A tryptophan on a helix is the most distinctive residue of this site, a broad aromatic ring on a surface that also carries acidic and basic side chains. The target is a SaV-like protein, or one domain of it, from an uncultured Caudovirales phage. The binder is an antibody Fv, numbered sequentially along its heavy and light chains rather than by an antibody convention.

Target: MSFFVKKAEPKEIKIPQRIRNLDRASLLQWFDNSIMSLGASFDKWRYHDGPIGEVDDAIIALNNIWEELQGRVDAHN

Starting design: VH: QVQLQESGPGLVKPSETLSLTCTVSGGSIDSGDYFWTWIRQSPGKGLEWIGHIKFGPSTNYNPSLKSRLTISIDTSKTQFSLKLSSVTAADTAIYYCVRAGLSGPKNIWGQGTMVTVSS VL: DIQMTQSPSSLSASVGDRVTITCQASQDTNAALNWYQQKPGKAPKLLIYDTDDLNTGVPSRFSGSGSGTDFTFTISSLQPEDIATYFCQHEDLNTMAFGGGTKVEIK

A model of the two together, with the target as the first chain:
């Protein structure tokens, strides 16, 4: 299940190839980076007039990385 | 709304250093989700990726330019910059700064700035 | 280092024609391909990302397809406002490479 789901077009958003190409260590590192980016961008949006688009981009990145991680677990099982 | 604007001298003499700055307004430059990118365009070579910097920071450079190239980020000014040393006429181009994303289609381009290398 | 070979370099077609542009990567890095439209004096505008996904606000007459090293961009019914130069772009987290461009004109 995606960590955060963006409401979008009826077609399901596929995982970008650049994310699917990452090795496991890189994928986990980018997930950690995106968690920190979400927190920072949400704080900026909430308290400092930061753009909501940065929050949206962080959510999309996290969802894509999470979907790829889940897909690899499912394939391994 | 996030906007990118290139600035710097439009004319640079051969053998000198080309120096450009991209100012980011309406958004953050310290997010790990973006690549702060320089691309140039010339009649002879079309669009050419120069390199990028992501916050952290880390850089990737076009191998053909790497020996002459520095890209840096200044978070206090919300800017990133390009320095290209030892320029020749081959470096004459329109230079664009671009915010590229880790995921999704939301690349944001500056307007471009023309740089001419001439005696 | 990835080289993109885009063809044709120019084409001329009538309004309503189907237009096809191709890009070939020098090797298969399993990377995705983007397509841009550029009009004179303007920065490139993203039309297609990740090989076949239509960017927001882009008319449905534009489409992309391909895999491996061979990629295709199609305008199903050419319109006068589609006069522009079109570029393919390969990218991953470390590099970008662009095709040489295709200038599209109306007969």
């Amino acid at each position: 299940m995606s960590f955060f789901v963006k409401k979008a077009e009826p077609k399901e958003i596929k995982i970008p190839q650049r994310i699917r190409n990452l090795d496991r260590a890189s994928l986990l590192q980018w997930f950690d980076n995106s968690i920190m980016s979400l927190g920072a961008s949400f704080d900026k949006w909430r308290y400092h007039d930061g753009p909501i688009g940065e929050v949206d981009d962080a959510i999309i990145a996290l969802n894509n990385i999470w979907e790829e991680l889940q897909g690899r677990v499912d394939a391994h099982n | 709304q996030v906007q990118l604007q290139e600035s710097g001298p439009g004319l640079v003499k051969p053998s000198e250093t080309l120096s450009l700055t991209c100012t980011v307004s309406g958004g953050s430059i310290d997010s790990g989700d973006y690549f702060w990118t320089w691309i140039r365009q010339s009649p002879g070579k079309g669009l050419e990726w120069i390199g990028h910097i992501k916050f952290g920071p880390s850089t990737n450079y076009n191998p053909s330019l790497k020996s002459r190239l520095t890209i840096s980020i200044d978070t206090s000014k919300t800017q990133f910059s390009l320095k290209l040393s030892s320029v020749t006429a081959a470096d004459t181009a329109i230079y664009y700064c671009v915010r590229a994303g880790l995921s999704g289609p939301k690349n944001i381009w500056g307007q471009g700035t023309m740089v001419t290398v001439s005696s | 280092d990835i080289q993109m070979t885009q063809s044709p370099s120019s084409l001329s077609a009538s309004v309503g024609d189907r237009v096809t542009i191709t890009c070939q990567a020098s090797q298969d890095t399993n990377a995705a391909l983007n397509w841009y439209q550029q009009k004179p004096g303007k920065a490139p505008k993203l039309l297609i990302y990740d090989t076949d996904d239509l960017n927001t606000g882009v008319p449905s007459r534009f489409s992309g397809s391909g895999s491996g090293t061979d990629f295709t961009f199609t305008i199903s019914s050419l319109q006068p406002e589609d006069i522009a130069t079109y570029f393919c772009q390969h990218e991953d987290l470390n590099t970008m490479a662009f095709g040489g461009g295709t200038k599209v004109e109306i007969k």

All structures and binding outcomes here are computational predictions, and none has been measured. Each mutant is made from the running best, initially the starting design, and compared with it.

## Mutant 1

Problem: Does heavy S28H improve complementarity with the target?

Solution: No, predicted binding worsens. In CDR-H1, the serine hydrogen-bonds to target K44 and E54. Histidine packs against both and keeps the bonds to E54, but loses the one to K44. A small hydroxyl probably fits between these opposite charges better than a ring does.

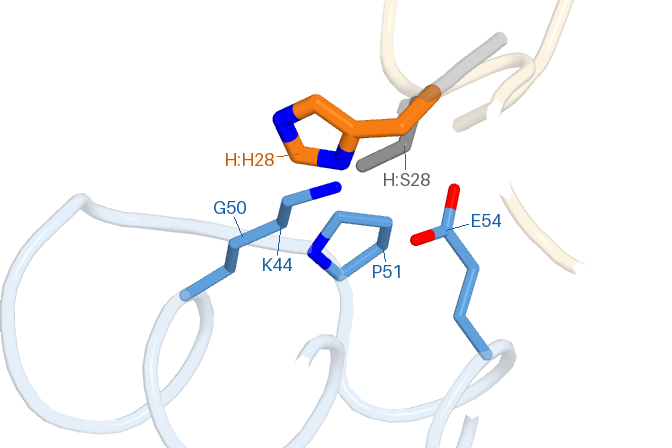
Heavy S28H near target K44, P51 and E54, with the old side chain gray, the new one orange and target residues blue. Throughout, dashed lines are the polar contacts of just the one model drawn; the discussion ignores those that don't recur across predictions.

## Mutant 2

Problem: Is binding diminished in the heavy D33L/S103A mutant?

Solution: No, it is predicted to be greatly enhanced. Both original residues only graze the target. Now heavy L33 in CDR-H1 packs against target S34, S37, D57 and A58, and heavy A103 in CDR-H3 against target D57 and I60. Heavy L102 also reaches target I19, and the heavy G104 backbone bonds to target R18.

Added nonpolar packing and the removal of an acid near target D57 are plausible causes, though neither swap is tested alone. This mutant becomes the running best.

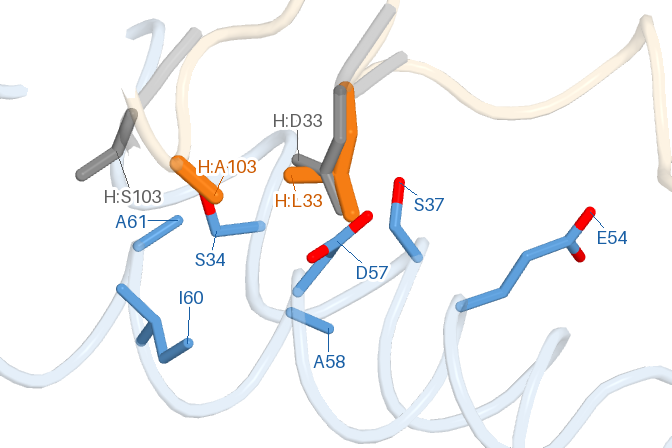
Heavy D33L/S103A with target S34, S37, D57, A58 and I60.

## Mutant 3

Problem: Verdict on light D52T?

Solution: Neutral in the prediction. This CDR-L2 position trades a salt bridge with target K14 for a hydrogen bond. Neighboring light D50 gains a salt bridge to the same lysine, which may compensate. The swap is not kept.

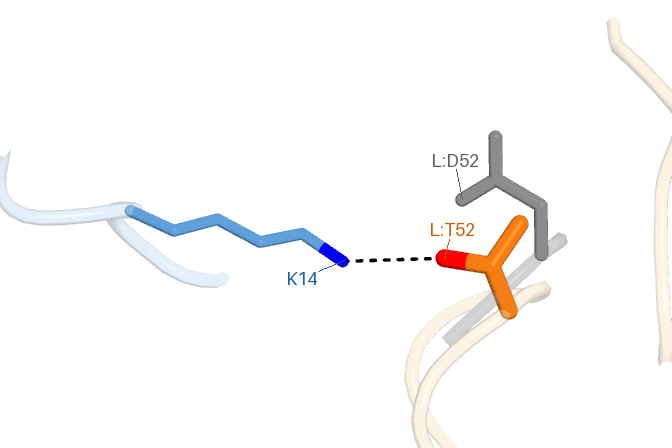
Light D52T beside target K14.

## Mutant 4

Problem: Does heavy D30Q improve the fit to the target?

Solution: No, modelled binding worsens. The CDR-H1 aspartate forms a salt bridge with target K44, whereas the longer, uncharged glutamine finds no stable partner. Losing that pairing is the likely cost, and heavy D30 stays.

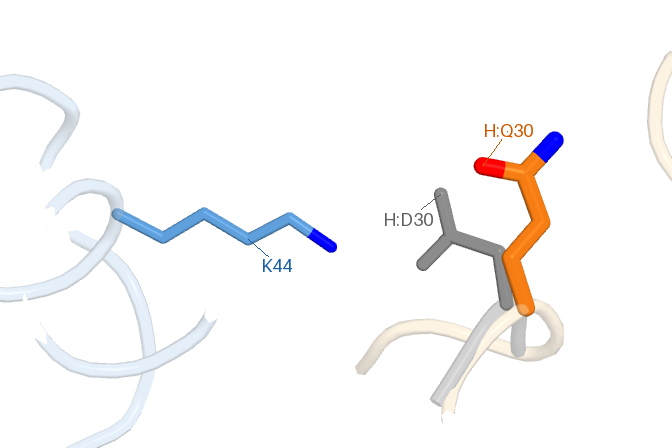
Heavy D30Q near target K44.

## Mutant 5

Problem: Is binding diminished in the heavy F35L mutant?

Solution: No, the prediction is that it is enhanced. Phenylalanine and leucine both rest against target W30. Elsewhere, heavy S31 gains a hydrogen bond to target S37 and light A31 meets target Q17, while heavy A103 leaves target I60. The smaller side chain may let the loops settle differently, but its own contact does not explain the gain. This is the new running best.

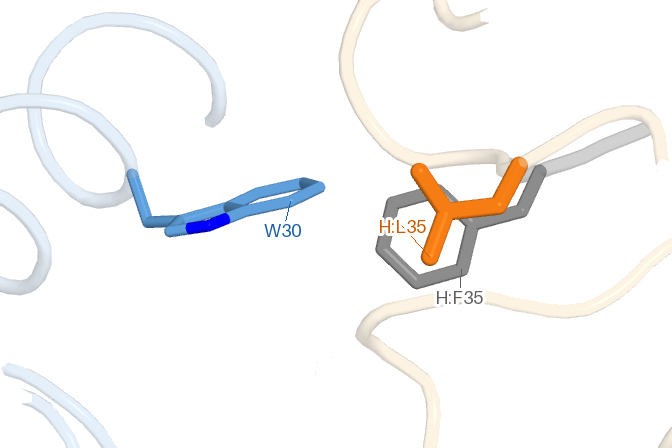
Heavy F35L against target W30.

## Mutant 6

Problem: Verdict on heavy S31D/L33S?

Solution: Strongly detrimental, as computed. Heavy D31 keeps the hydrogen bond to target S37 but puts a negative charge near target E54. Heavy S33 also bonds to target S37, giving up the leucine's packing across target S34, S37, D57 and A58. Backbone bonds from heavy G32 and G104 disappear too. Repulsion and lost packing could both contribute, and neither swap is kept.

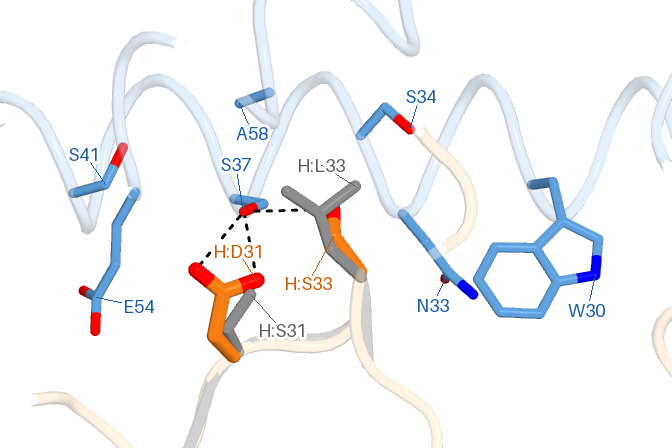
Heavy S31D/L33S with target S34, S37, E54 and A58.

## Mutant 7

Problem: Does light D53N improve complementarity at the interface?

Solution: No, predicted binding is essentially unchanged. Asparagine, similar in shape to aspartate, still lies against target K14, with a hydrogen bond replacing the salt bridge. This CDR-L2 charge appears dispensable, and the running best stands.

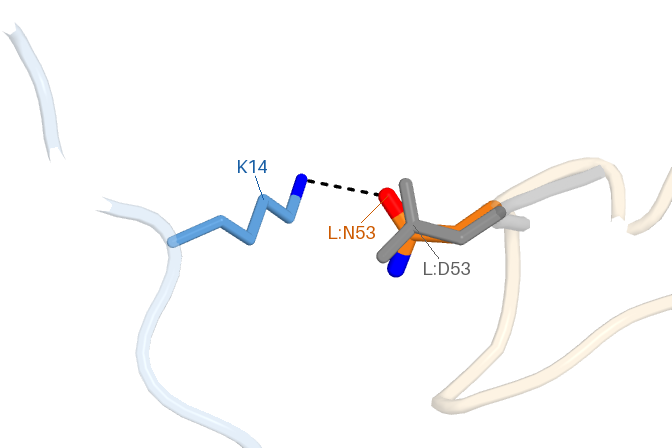
Light D53N beside target K14.

## Mutant 8

Problem: Is binding diminished in the heavy D30E/Y34F/G101I mutant?

Solution: Yes, it is predicted to be greatly diminished. Heavy E30 keeps the charge yet loses the salt bridge to target K44, suggesting that side-chain length matters there. Heavy F34 still packs on target D57 but lacks the hydroxyl that bonded to it. Heavy I101 merely brushes target R18, where glycine made a backbone hydrogen bond. The blame cannot be divided among the swaps, and all are dropped.

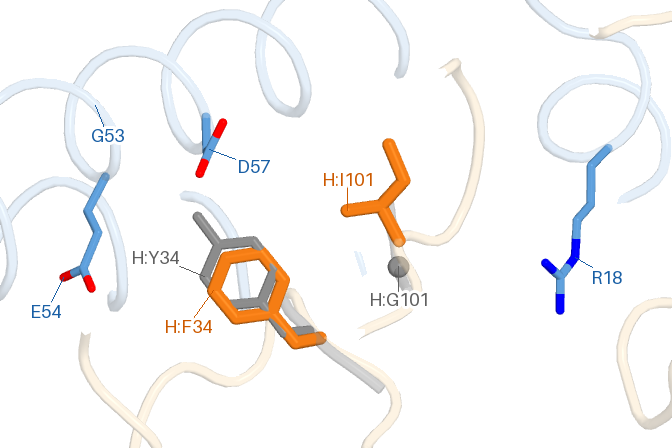
Heavy Y34F and G101I with target R18, E54 and D57.

## Mutant 9

Problem: Verdict on heavy S31N/G101F/L102I?

Solution: Beneficial, by prediction. Heavy N31 preserves the hydrogen bond to target S37. Heavy F101 keeps the backbone bond to target R18 and adds packing against target D57, I60 and A61. Heavy I102 holds on to target W30 but releases I19 and A61. Nearby, heavy L33 and A103 reach target A61, and the heavy A103 backbone bonds to target N64.

An aromatic ring covering a partly nonpolar helix face is an attractive explanation, but no mutant isolates it. All three swaps enter the running best.

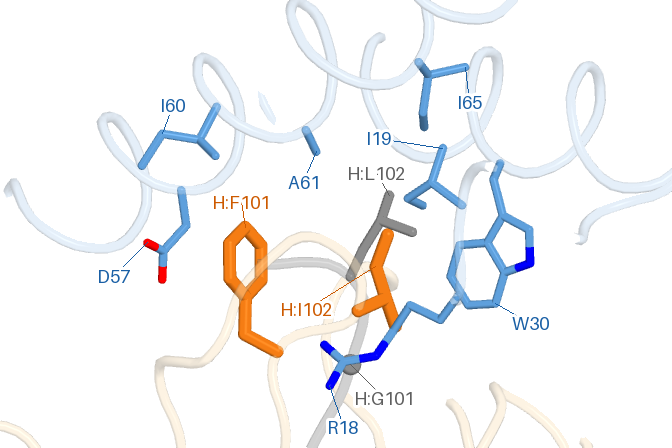
Heavy G101F and L102I with target R18, W30, D57, I60 and A61.

## Mutant 10

Problem: Does heavy G104T with light D53N improve complementarity?

Solution: No, modelled binding stays about the same. Heavy T104 loses glycine's backbone bond to target R18 and only skims the surface, while heavy A103 loses its bond to target N64. Light N53 hydrogen-bonds to target K14, but the salt bridges from light positions 52 and 53 are gone. The contacts do not explain why these losses cost so little. Neither swap is kept.

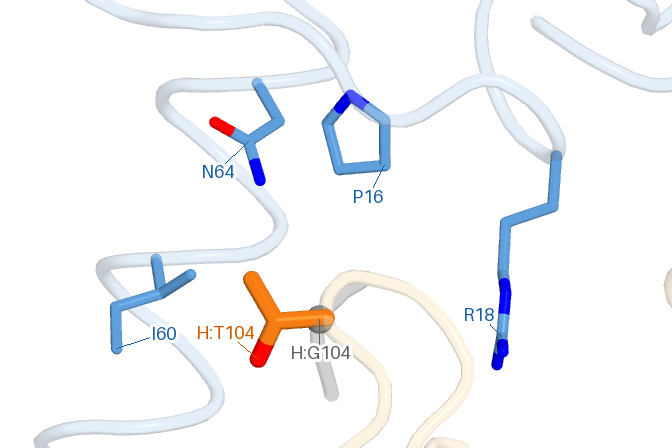
Heavy G104T near target P16, R18, I60 and N64.

## Mutant 11

Problem: Is binding diminished in the heavy A100I mutant?

Solution: No, it is expected to be about the same. The CDR-H3 alanine has no consistent contact, and isoleucine only grazes target R18. The extra bulk seems to find little to cover, so alanine stays.

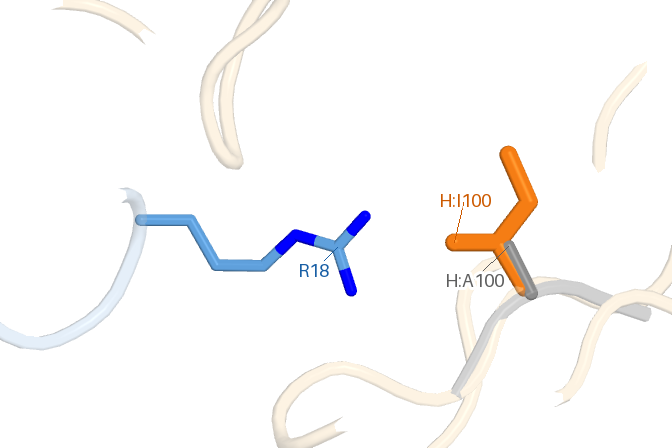
Heavy A100I near target R18.

## Mutant 12

Problem: Verdict on light N30Y/D53N?

Solution: Neutral, as modelled. Light position 30, in CDR-L1, bonds to target Q17 and N21 through its backbone, which tyrosine supplies just as asparagine does. Light N53 again trades the salt bridge with target K14 for a hydrogen bond. The running best is retained.

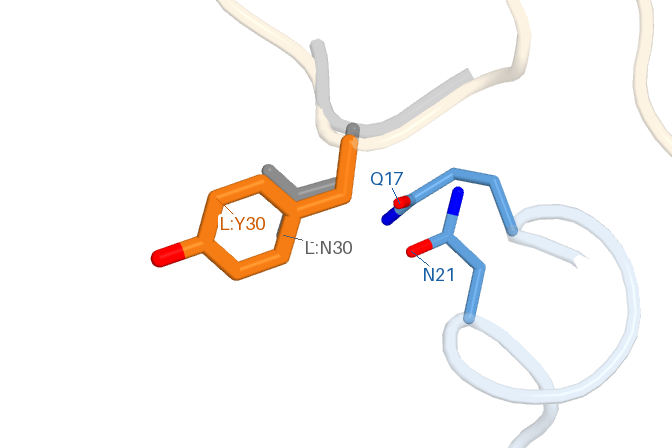
Light N30Y with target Q17 and N21.

## Mutant 13

Problem: Does heavy G104T with light N30Y/D53N improve the fit?

Solution: No, predicted binding hardly changes. Heavy T104 again loses the backbone bond to target R18, but heavy A103 now supplies one, leaving target N64. Light Y30 keeps its backbone bond to target N21 but not Q17, and light N53 simply rests against target K14. These contacts seem able to rearrange at little cost. None of the swaps is carried forward.

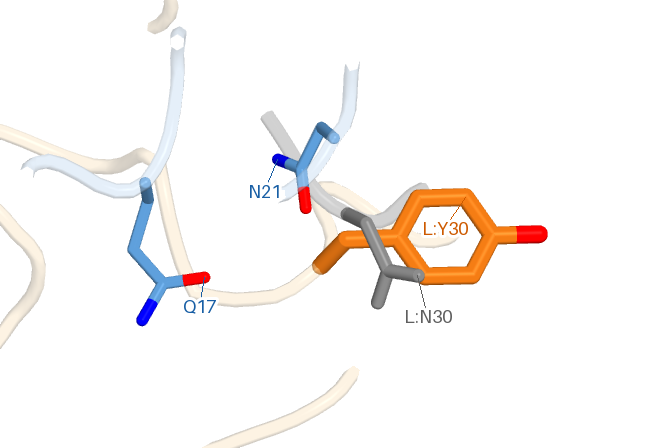
Light N30Y, one of this mutant's swaps, with target Q17 and N21.

## Mutant 14

Problem: Is binding diminished in the heavy Y34S mutant?

Solution: Yes, it is diminished in the prediction. The CDR-H1 tyrosine packs against target E54 and D57 and hydrogen-bonds to D57. Serine also has a hydroxyl but makes no lasting contact, presumably because it is too short. Heavy N31 loses its bond to target S37, and heavy F101 its contact with target A61. Tyrosine stays.

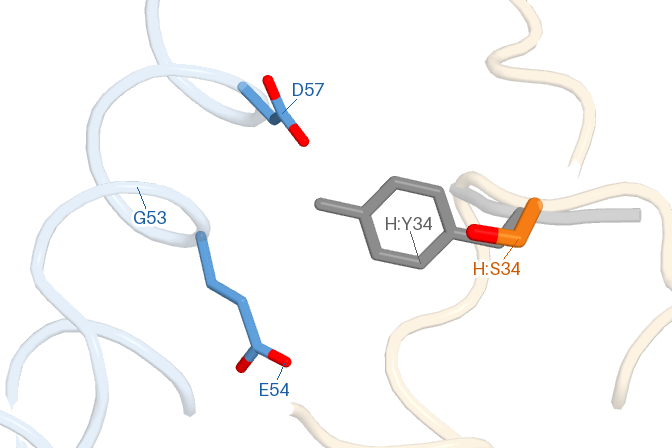
Heavy Y34S with target G53, E54 and D57.

## Mutant 15

Problem: Verdict on heavy G32P?

Solution: Neutral, as computed. Proline packs against target N33, which the CDR-H1 glycine hardly reaches, but heavy F101 loses its backbone bond to target R18. The gain and loss may cancel, and the swap is not kept.

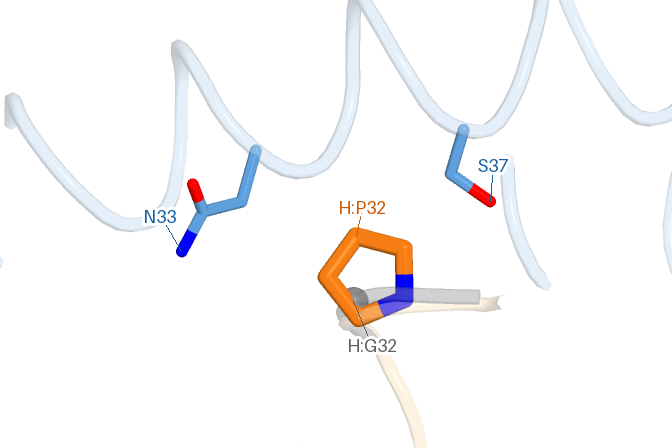
Heavy G32P with target N33 and S37.

## The overall best

Mutant 9 is the overall best, carrying heavy S31N/D33L/F35L/G101F/L102I/S103A and the original light chain. It is predicted to bind far better than the starting design, with a confidently modelled interface.

Final design: VH: QVQLQESGPGLVKPSETLSLTCTVSGGSIDNGLYLWTWIRQSPGKGLEWIGHIKFGPSTNYNPSLKSRLTISIDTSKTQFSLKLSSVTAADTAIYYCVRAFIAGPKNIWGQGTMVTVSS VL: DIQMTQSPSSLSASVGDRVTITCQASQDTNAALNWYQQKPGKAPKLLIYDTDDLNTGVPSRFSGSGSGTDFTFTISSLQPEDIATYFCQHEDLNTMAFGGGTKVEIK

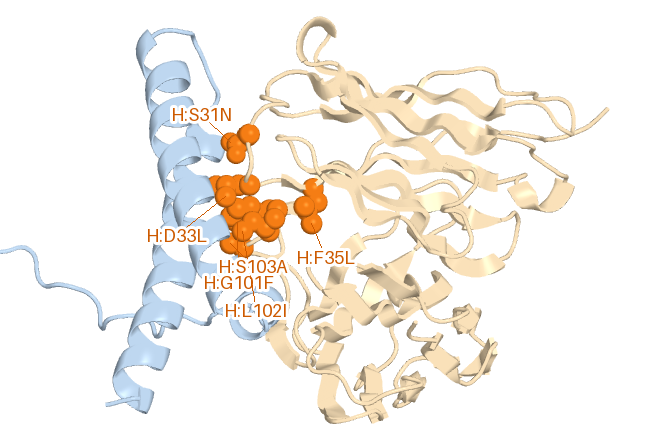
The final complex, with the target pale blue, the binder pale orange and side chains that differ from the start as orange spheres.

## What this target wants

The predictions favor nonpolar cover for the helical surface around target S34, A58, I60 and A61, supplied by heavy L33, F101 and A103, although each arrives alongside other swaps. Target W30 is covered by heavy I102, heavy K54 and light L93. At heavy 35, leucine is favored over phenylalanine, even though it is not among the final design's main contacts.

Around target K44, E54 and D57, they favor closely fitted polar groups: serine at heavy 28, aspartate at heavy 30 and tyrosine at heavy 34. Heavy 31 reaches target S37 with a neutral hydrogen-bonding side chain. Salt bridges from heavy R99 and K106 to target D57, and from light E91 to target R18, are present in both the starting and final designs but untested.

The swaps tried at light 30, 52 and 53 and heavy 32, 100 and 104 make little predicted difference. The predictions argue against a bulky ring at heavy 28, a longer side chain at heavy 30, shrinking heavy Y34, and combining an acid near target E54 with the loss of heavy L33.